Q: How can a small helical protein cover exposed hydrophobic side chains while accommodating the polar and charged groups around them? That is the problem at this site on a STAS/SEC14 domain-containing protein from Flavobacteriaceae.

The target is MEEILRTIELEFTTLEFHENFVISRVREGVIISKKQVHDLVEVCSDIYKGKKFVYISKRVNNYNVDPTIYLNIKHVKNLAGIAIVSTKASSINMANFEQVFSKVPFSVFMEMEDALEWVKDILAK

The starting minibinder, 82 residues long, is SRKRRRIKFLYNSRLKKLIREMKRLARAMIKAYDELEEGGDGDDDDSFEVAELAKGLHALLQQLMKEMQDLNQEYERKLAAQ

Backbone model:
């Protein structure tokens, strides 16, 4: 069982940190753009300090992502992958479009358990 | 029901067309950004023109993303009315 190392509240999301992955729950109505990504990278870098990790977005709220944010995430050297977890068709369709922009492994899941198995697979490489 | 199936069919048809257009724009935009990164930092006219193209594609893509959101909301409203 993965234990929660730390929970951090940002203005736009709640971050739940585990040893090898972080779960983000973005708030209703937020627009994720360059500023939000900067804040996320800063916090994740402080917690993981170069250790490889996966970012999991659990999409329970309606929010928007500027997909150009994915163009530069390859520069986050210890980000091993991005997982999207949602049961809402609109969230899944948006995530599948966002995947076009991702320069790191990016996968969409309907269940958290599947995302966590994927985390294991990604980090075993 | 037959009406719910028709609503889903029309939504999926419109969604597929919109996603195809968005992906074509996204790939063009990614290519433009890759050219800017590959070409280094110069003040030549070609770099400026590619940067302006990338900005235009980004704005158009944001417009299509809004259309996708509107389409999703319309679908949800139509299903809720059943």
């Amino acid at each position: 069982m993965e234990e929660i190392l730390r929970t951090i509240e940002l203005e736009f999301t709640t971050l739940e940190f585990h040893e090898n992955f972080v779960i983000s729950r973005v708030r209703e109505g937020v627009i994720i753009s360059k500023k939000q990504v900067h804040d996320l990278v800063e916090v994740c870098s402080d917690i993981y300090k170069g250790k490889k990790f996966v970012y999991i977005s659990k999409r329970v709220n309606n929010y928007n992502v500027d997909p150009t944010i994915y163009l530069n995430i390859k520069h986050v050297k210890n980000l091993a992958g991005i997982a999207i977890v949602s049961t809402k068709a609109s969230s899944i369709n948006m995530a599948n479009f966002e995947q076009v922009f991702s320069k790191v492994p990016f996968s969409v899941f309907m269940e958290m358990e599947d995302a966590l198995e994927w985390v294991k697979d990604i980090l075993a490489k | 029901s037959r009406k719910r199936r028709r609503i889903k069919f029309l939504y999926n048809s419109r969604l597929k067309k919109l996603i195809r257009e968005m992906k074509r724009l996204a790939r063009a935009m990614i290519k433009a950004y890759d050219e800017l990164e590959e070409g280094g930092d110069g003040d030549d006219d070609d770099s400026f023109e590619v940067a302006e193209l990338a900005k235009g594609l980004h704005a158009l893509l944001q417009q299509l993303m809004k259309e996708m959101q509107d389409l999703n909301q319309e679908y949800e409203r139509k299903l809720a009315a059943q």

A: Two binder helices lie across a mostly helical surface, where the target's P67, L71, M94, F97, V100 and F101 are bordered by its N64, D66, K74 and K103. All structures and binding changes here come from computational modelling, not measurement.

Q: Starting with the binder's K23Y, is predicted binding up, down or flat?

A: Flat. On the first helix, tyrosine rests against the target's F97 and V100, as lysine does, while binder L15 loses touch with target N93. The starting design remains the current lead.

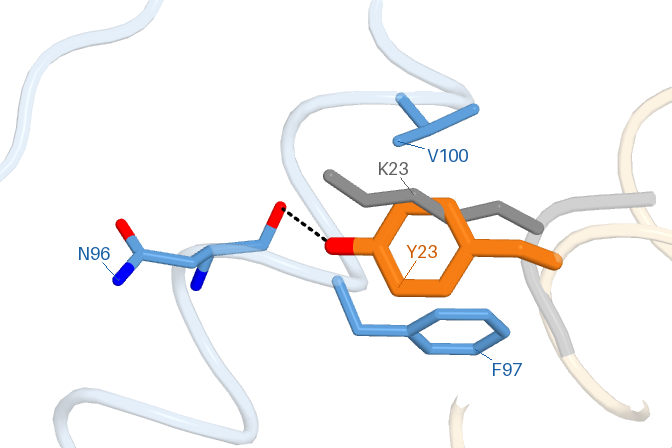
K23Y near the target's N96, F97 and V100, with the old side chain gray, the new one orange and target residues blue. Dashes in these pictures mark polar contacts in a single prediction; the text counts only contacts that most of the models share.

Q: Are D34I and N72V together bad news for predicted binding?

A: Yes, it suffers badly, and the pair is dropped. In the current lead, D34 forms a salt bridge with target K103, and the binder's N72 touches target S90. The mutant has no reliable modelled placement. Losing the charge pair may matter, but the replacements cannot be separated.

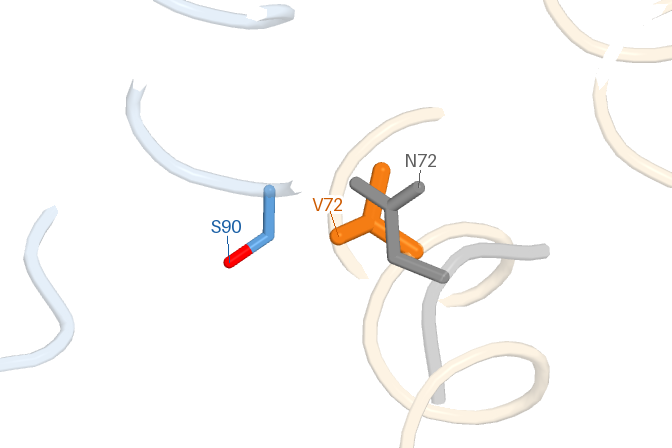
N72V beside the target's S90.

Q: Is modelled binding better after E67Q, or not?

A: Not better; about the same, so the glutamate stays. Neither side chain at this second-helix position keeps a steady hold on the target, although binder R27 now reaches target V100.

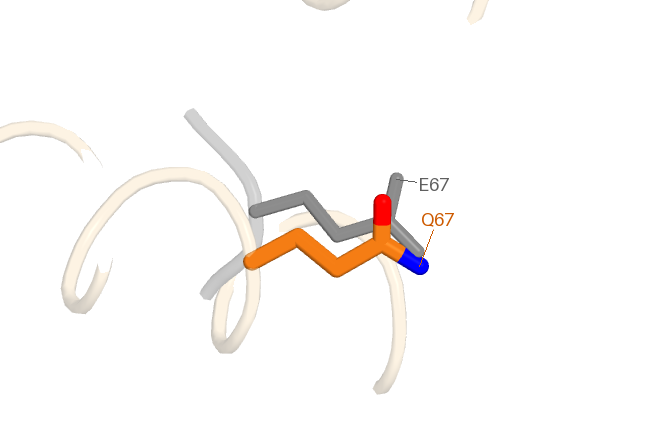
E67Q, with no target residue close enough to draw.

Q: What happens to predicted binding with M29F and Q69R?

A: It improves, making this mutant the current lead. Phenylalanine keeps methionine's contact with target T68 but trades F101 for L71. Arginine keeps glutamine's hydrogen bond to target N64 and also lies against that residue. Binder Y33 gains a hydrogen bond to target N72, while binder L61 leaves target F97. Either larger side chain might improve the fit.

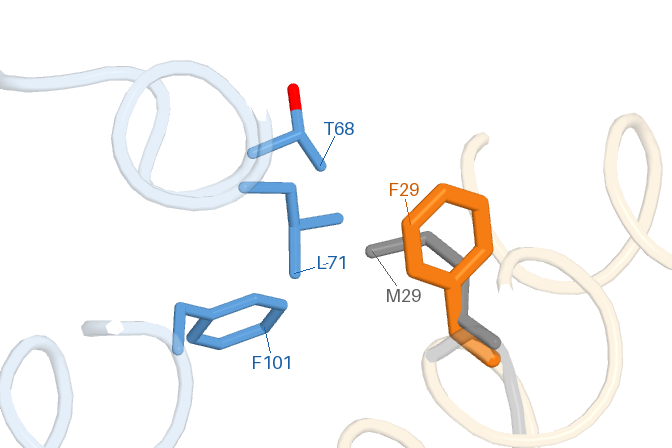
M29F with the target's T68, L71 and F101.

Q: Is Q62M likely to be harmful to binding?

A: No, it is predicted to help, and it is kept. Glutamine only grazes target D66, whereas methionine settles against it. Binder H58 also closes against D66 and hydrogen-bonds to target T68, though binder K23 loses target V100. A snugger second helix may explain the gain.

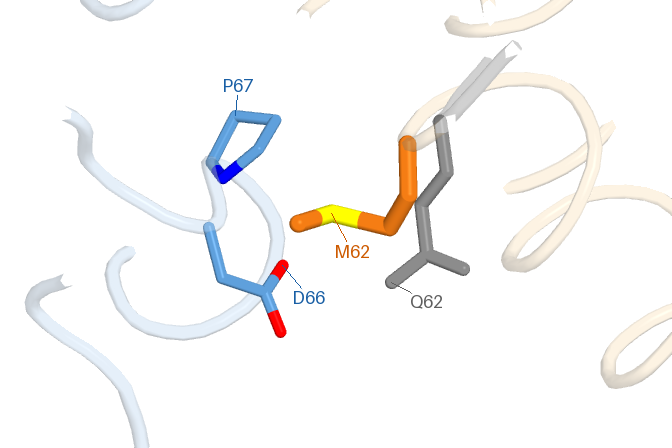
Q62M beside the target's D66 and P67.

Q: Up, down or flat: what is the prediction for I19M?

A: Up, and it joins the current lead. Isoleucine has no lasting target contact, but the longer, flexible methionine reaches target F97, plausibly covering more of its hydrophobic ring. Binder K23 also regains target V100.

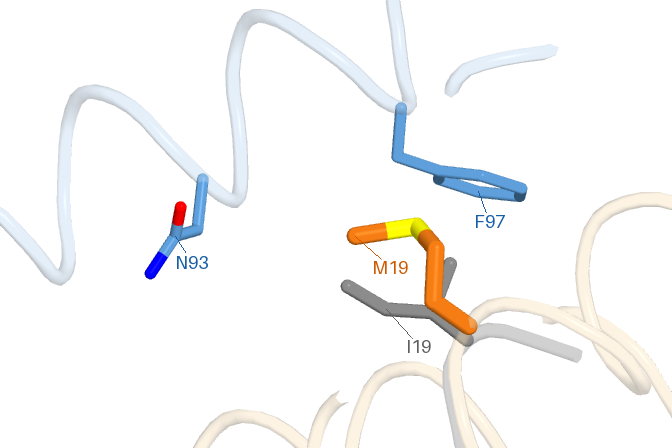
I19M near the target's N93 and F97.

Q: Is M68R bad news for computed binding?

A: No, good news: it rises, and arginine is carried forward. Methionine touches the target's N93 and M94. Arginine still lies along M94 and adds a hydrogen bond to the target's S90 backbone, so its long stem and polar tip seem suited to this border. Binder M22 gains target M94 and binder L61 regains F97, while the binder's Y11 and L15 release N93 and its K23 releases V100.

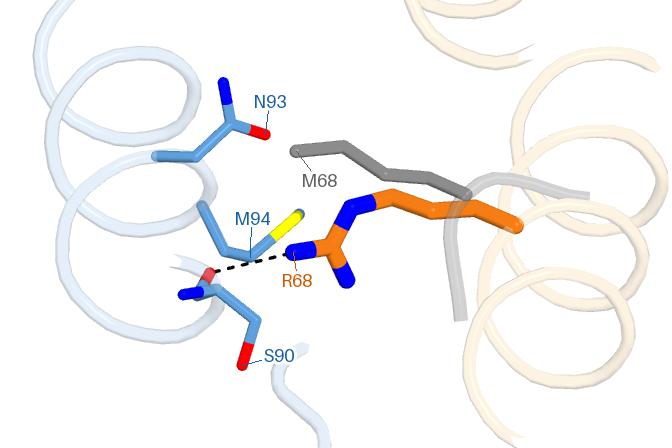
M68R with the target's S90, N93 and M94.

Q: Is predicted binding better after I30T?

A: No, it is far worse, so isoleucine stays. It nestles among the target's L71, V100 and F101, whereas threonine only brushes L71 and F101. Binder L61 loses F101 too. A smaller, more polar side chain probably leaves this hydrophobic patch poorly filled.

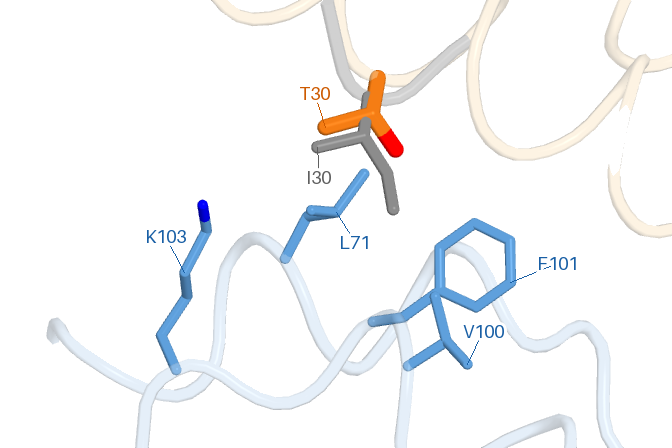
I30T among the target's L71, V100, F101 and K103.

Q: What happens in the model if we go with K23R and F29M?

A: Predicted binding gets weaker, and neither is kept. Arginine meets target F97 just as lysine does, but methionine merely skims target T68 and F101, where phenylalanine sits against T68 and L71. Despite some new contacts, the hydrogen bonds from binder Y33 to target N72 and binder R69 to target N64 disappear. The lost ring is a plausible cause, though it is not isolated.

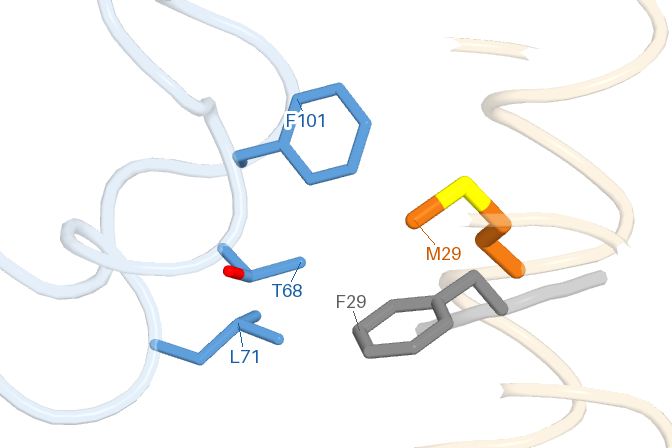
F29M with the target's T68, L71 and F101.

Q: Is M65E likely to harm binding?

A: Yes, the predicted loss is large, and methionine stays. It spans the target's P67 and M94, while glutamate retains only M94. The binder's R68 and R69 lose their hydrogen bonds, and its M22 leaves M94. A charge in this hydrophobic spot is probably costly and may unsettle its neighbours.

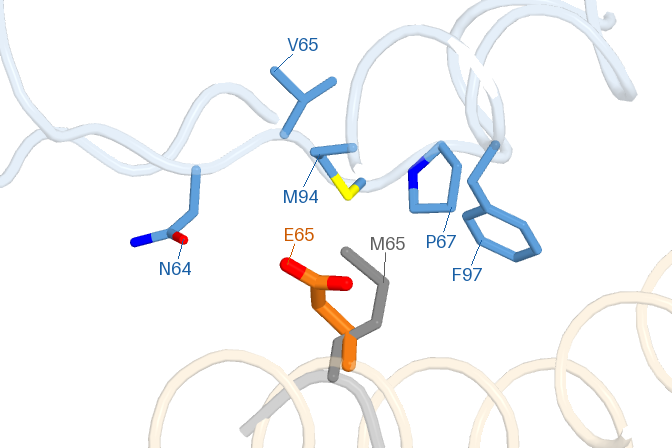
M65E near the target's N64, V65, P67, M94 and F97.

Q: Does R69F send predicted binding up, down, or leave it flat?

A: Flat, so arginine stays. Phenylalanine gives up the hydrogen bond to target N64 but spreads across the target's G29, N62, Y63 and N64. The backbone of binder M65 now bonds to N64, while binder L61 loses target F101. The exchanges may roughly cancel.

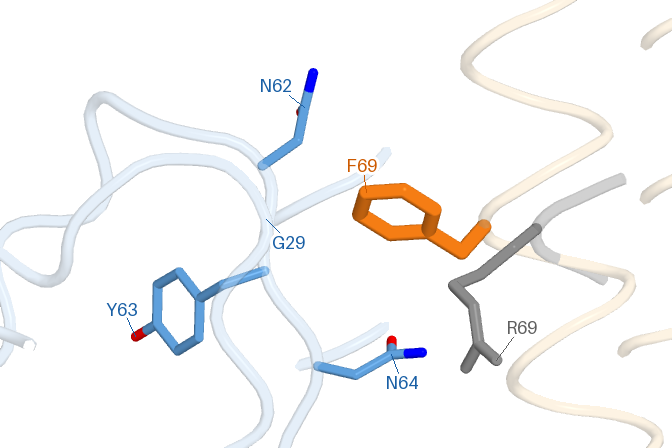
R69F beside the target's G29, N62, Y63 and N64.

Q: Are D34P and M65E bad news for modelled binding?

A: Yes, it falls steeply, and both are discarded. No dependable arrangement emerges for the complex. Proline cannot make aspartate's salt bridge to target K103 and may distort the first helix. But glutamate displaces the methionine spanning target P67 and M94, which is already damaging alone, so proline's share is unknown.

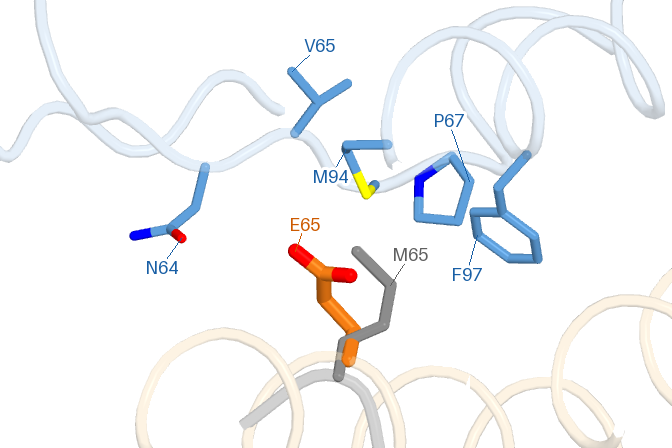
M65E with the target's N64, V65, P67, M94 and F97.

Q: Is computed binding better after F29L and Y33H?

A: Not better; roughly unchanged, and the current lead stands. Leucine keeps target T68 but loses L71. Histidine keeps tyrosine's contact with L71 but not its hydrogen bond to target N72. The contacts do not explain why these losses are tolerated.

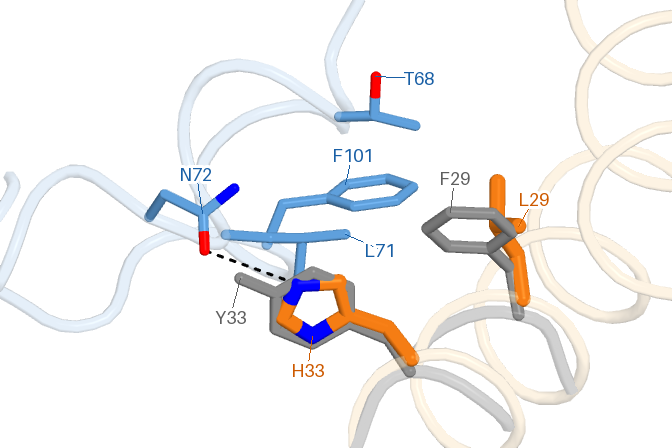
F29L and Y33H near the target's T68, L71, N72 and F101.

Q: What happens to predicted binding with M65W?

A: It gets much weaker, so methionine stays. Tryptophan touches the target's V65, D66 and P67 and hydrogen-bonds to that valine's backbone, but abandons M94. Binder M22 also loses M94, and binder H58 loses D66. The rigid ring probably disrupts the surrounding fit. Taken with glutamate, this suggests that both shape and polarity matter here.

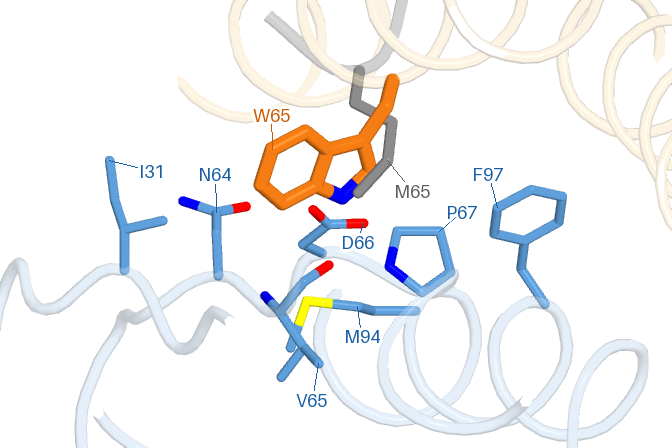
M65W among the target's N64, V65, D66, P67, M94 and F97.

Q: Are M62K and R68E likely to be harmful?

A: Yes, predicted binding drops sharply, and neither is kept. Lysine hardly reaches target D66, despite its opposite charge. Glutamate still touches target M94 but cannot donate arginine's hydrogen bond to the S90 backbone. The salt bridge from binder E37 to target K74 also goes, and binder M65 shifts from target M94 to F97. Either replacement could be responsible.

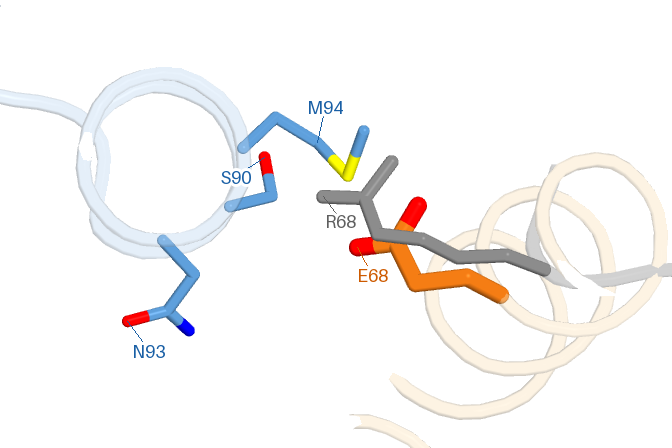
R68E with the target's S90, N93 and M94.

Q: For Y33W, is the prediction up, down or flat?

A: Flat, and tyrosine stays. Tryptophan keeps the contact with target L71 and leans on target N72 instead of hydrogen-bonding to it. That bond appears dispensable.

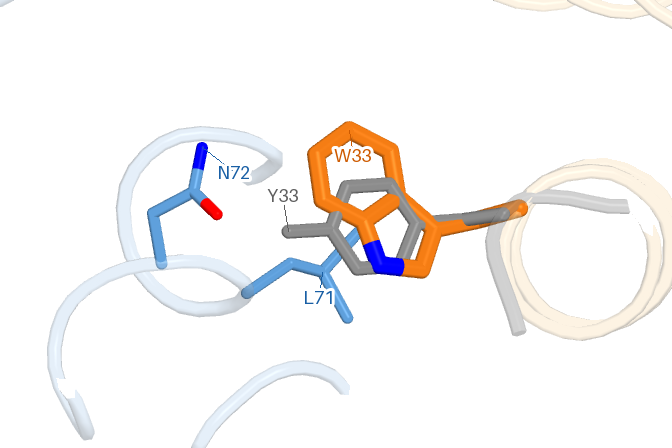
Y33W beside the target's L71 and N72.

Q: Is combining K23Y and Y33H bad news for predicted binding?

A: No, it rises, and this mutant becomes the current lead. Where lysine touches only target F97, tyrosine covers F97 and V100 and hydrogen-bonds to the F97 backbone. Histidine holds target L71 without the bond to N72, and binder E76 gains a salt bridge with target K88. Both replacements appear in earlier neutral mutants, so the benefit may depend on their pairing or on the surrounding sequence.

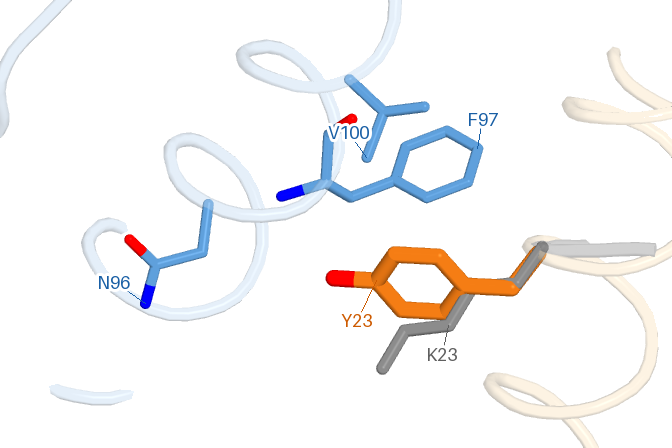
K23Y near the target's N96, F97 and V100.

Q: Is modelled binding better after G40P and S47A?

A: Not better; essentially unchanged, so neither is kept. The binder's position 40 lies in a loop and 47 in the second helix, and neither engages the target steadily before or after.

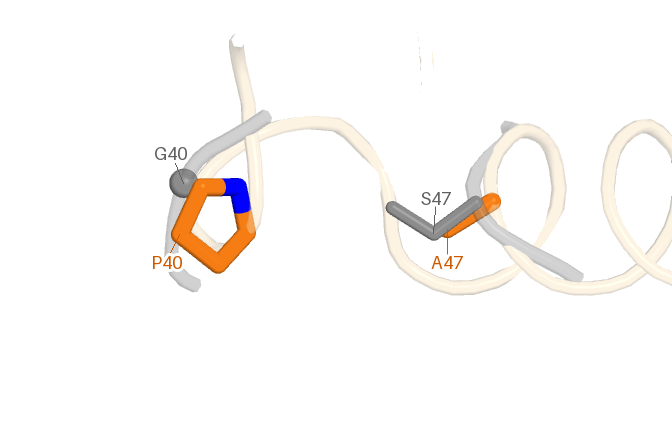
G40P and S47A, with no target residue near enough to draw.

Q: Which design comes out best overall?

A: The one carrying I19M, K23Y, M29F, Y33H, Q62M, M68R and Q69R. It is predicted to bind far better than the start, with a confidently modelled interface.

Its sequence is SRKRRRIKFLYNSRLKKLMREMYRLARAFIKAHDELEEGGDGDDDDSFEVAELAKGLHALLMQLMKERRDLNQEYERKLAAQ

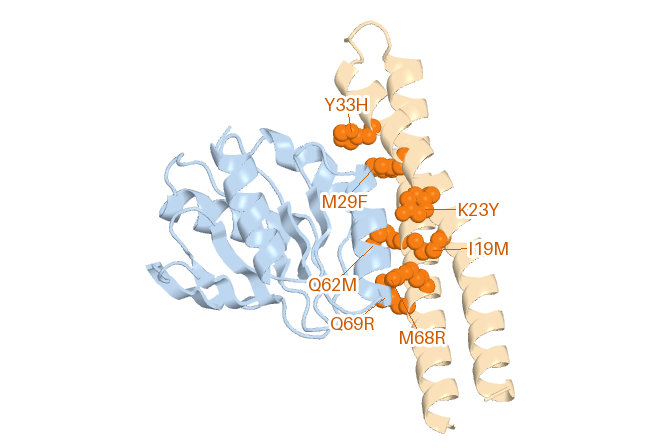
The final complex, with the target pale blue, the binder pale orange and side chains that differ from the start as orange spheres.

Q: What does this target want from a binder?

A: The predictions favor a closely fitted hydrophobic centre. On the binder, that means isoleucine at 30 against target L71, V100 and F101, and flexible methionine at 65 across target P67 and M94. The binder's M19, M22, Y23, A26 and L61 surround target F97. Binder position 29 suits phenylalanine, or leucine alongside H33, and 33 accepts several rings against target L71.

Around the rim, they favor binder M62 and H58 against target D66, and a long hydrogen-bond donor at 68 reaching the target's S90 backbone. Arginine and phenylalanine both serve at 69. The binder's D34, E37 and E76 pair with the target's K103, K74 and K88, though no salt bridge is tested alone.

The predictions argue against a small polar residue at binder position 30, and against glutamate or tryptophan at 65. Less certainly, because the evidence comes from paired replacements, they discourage removing the binder's D34 or combining M62K with R68E.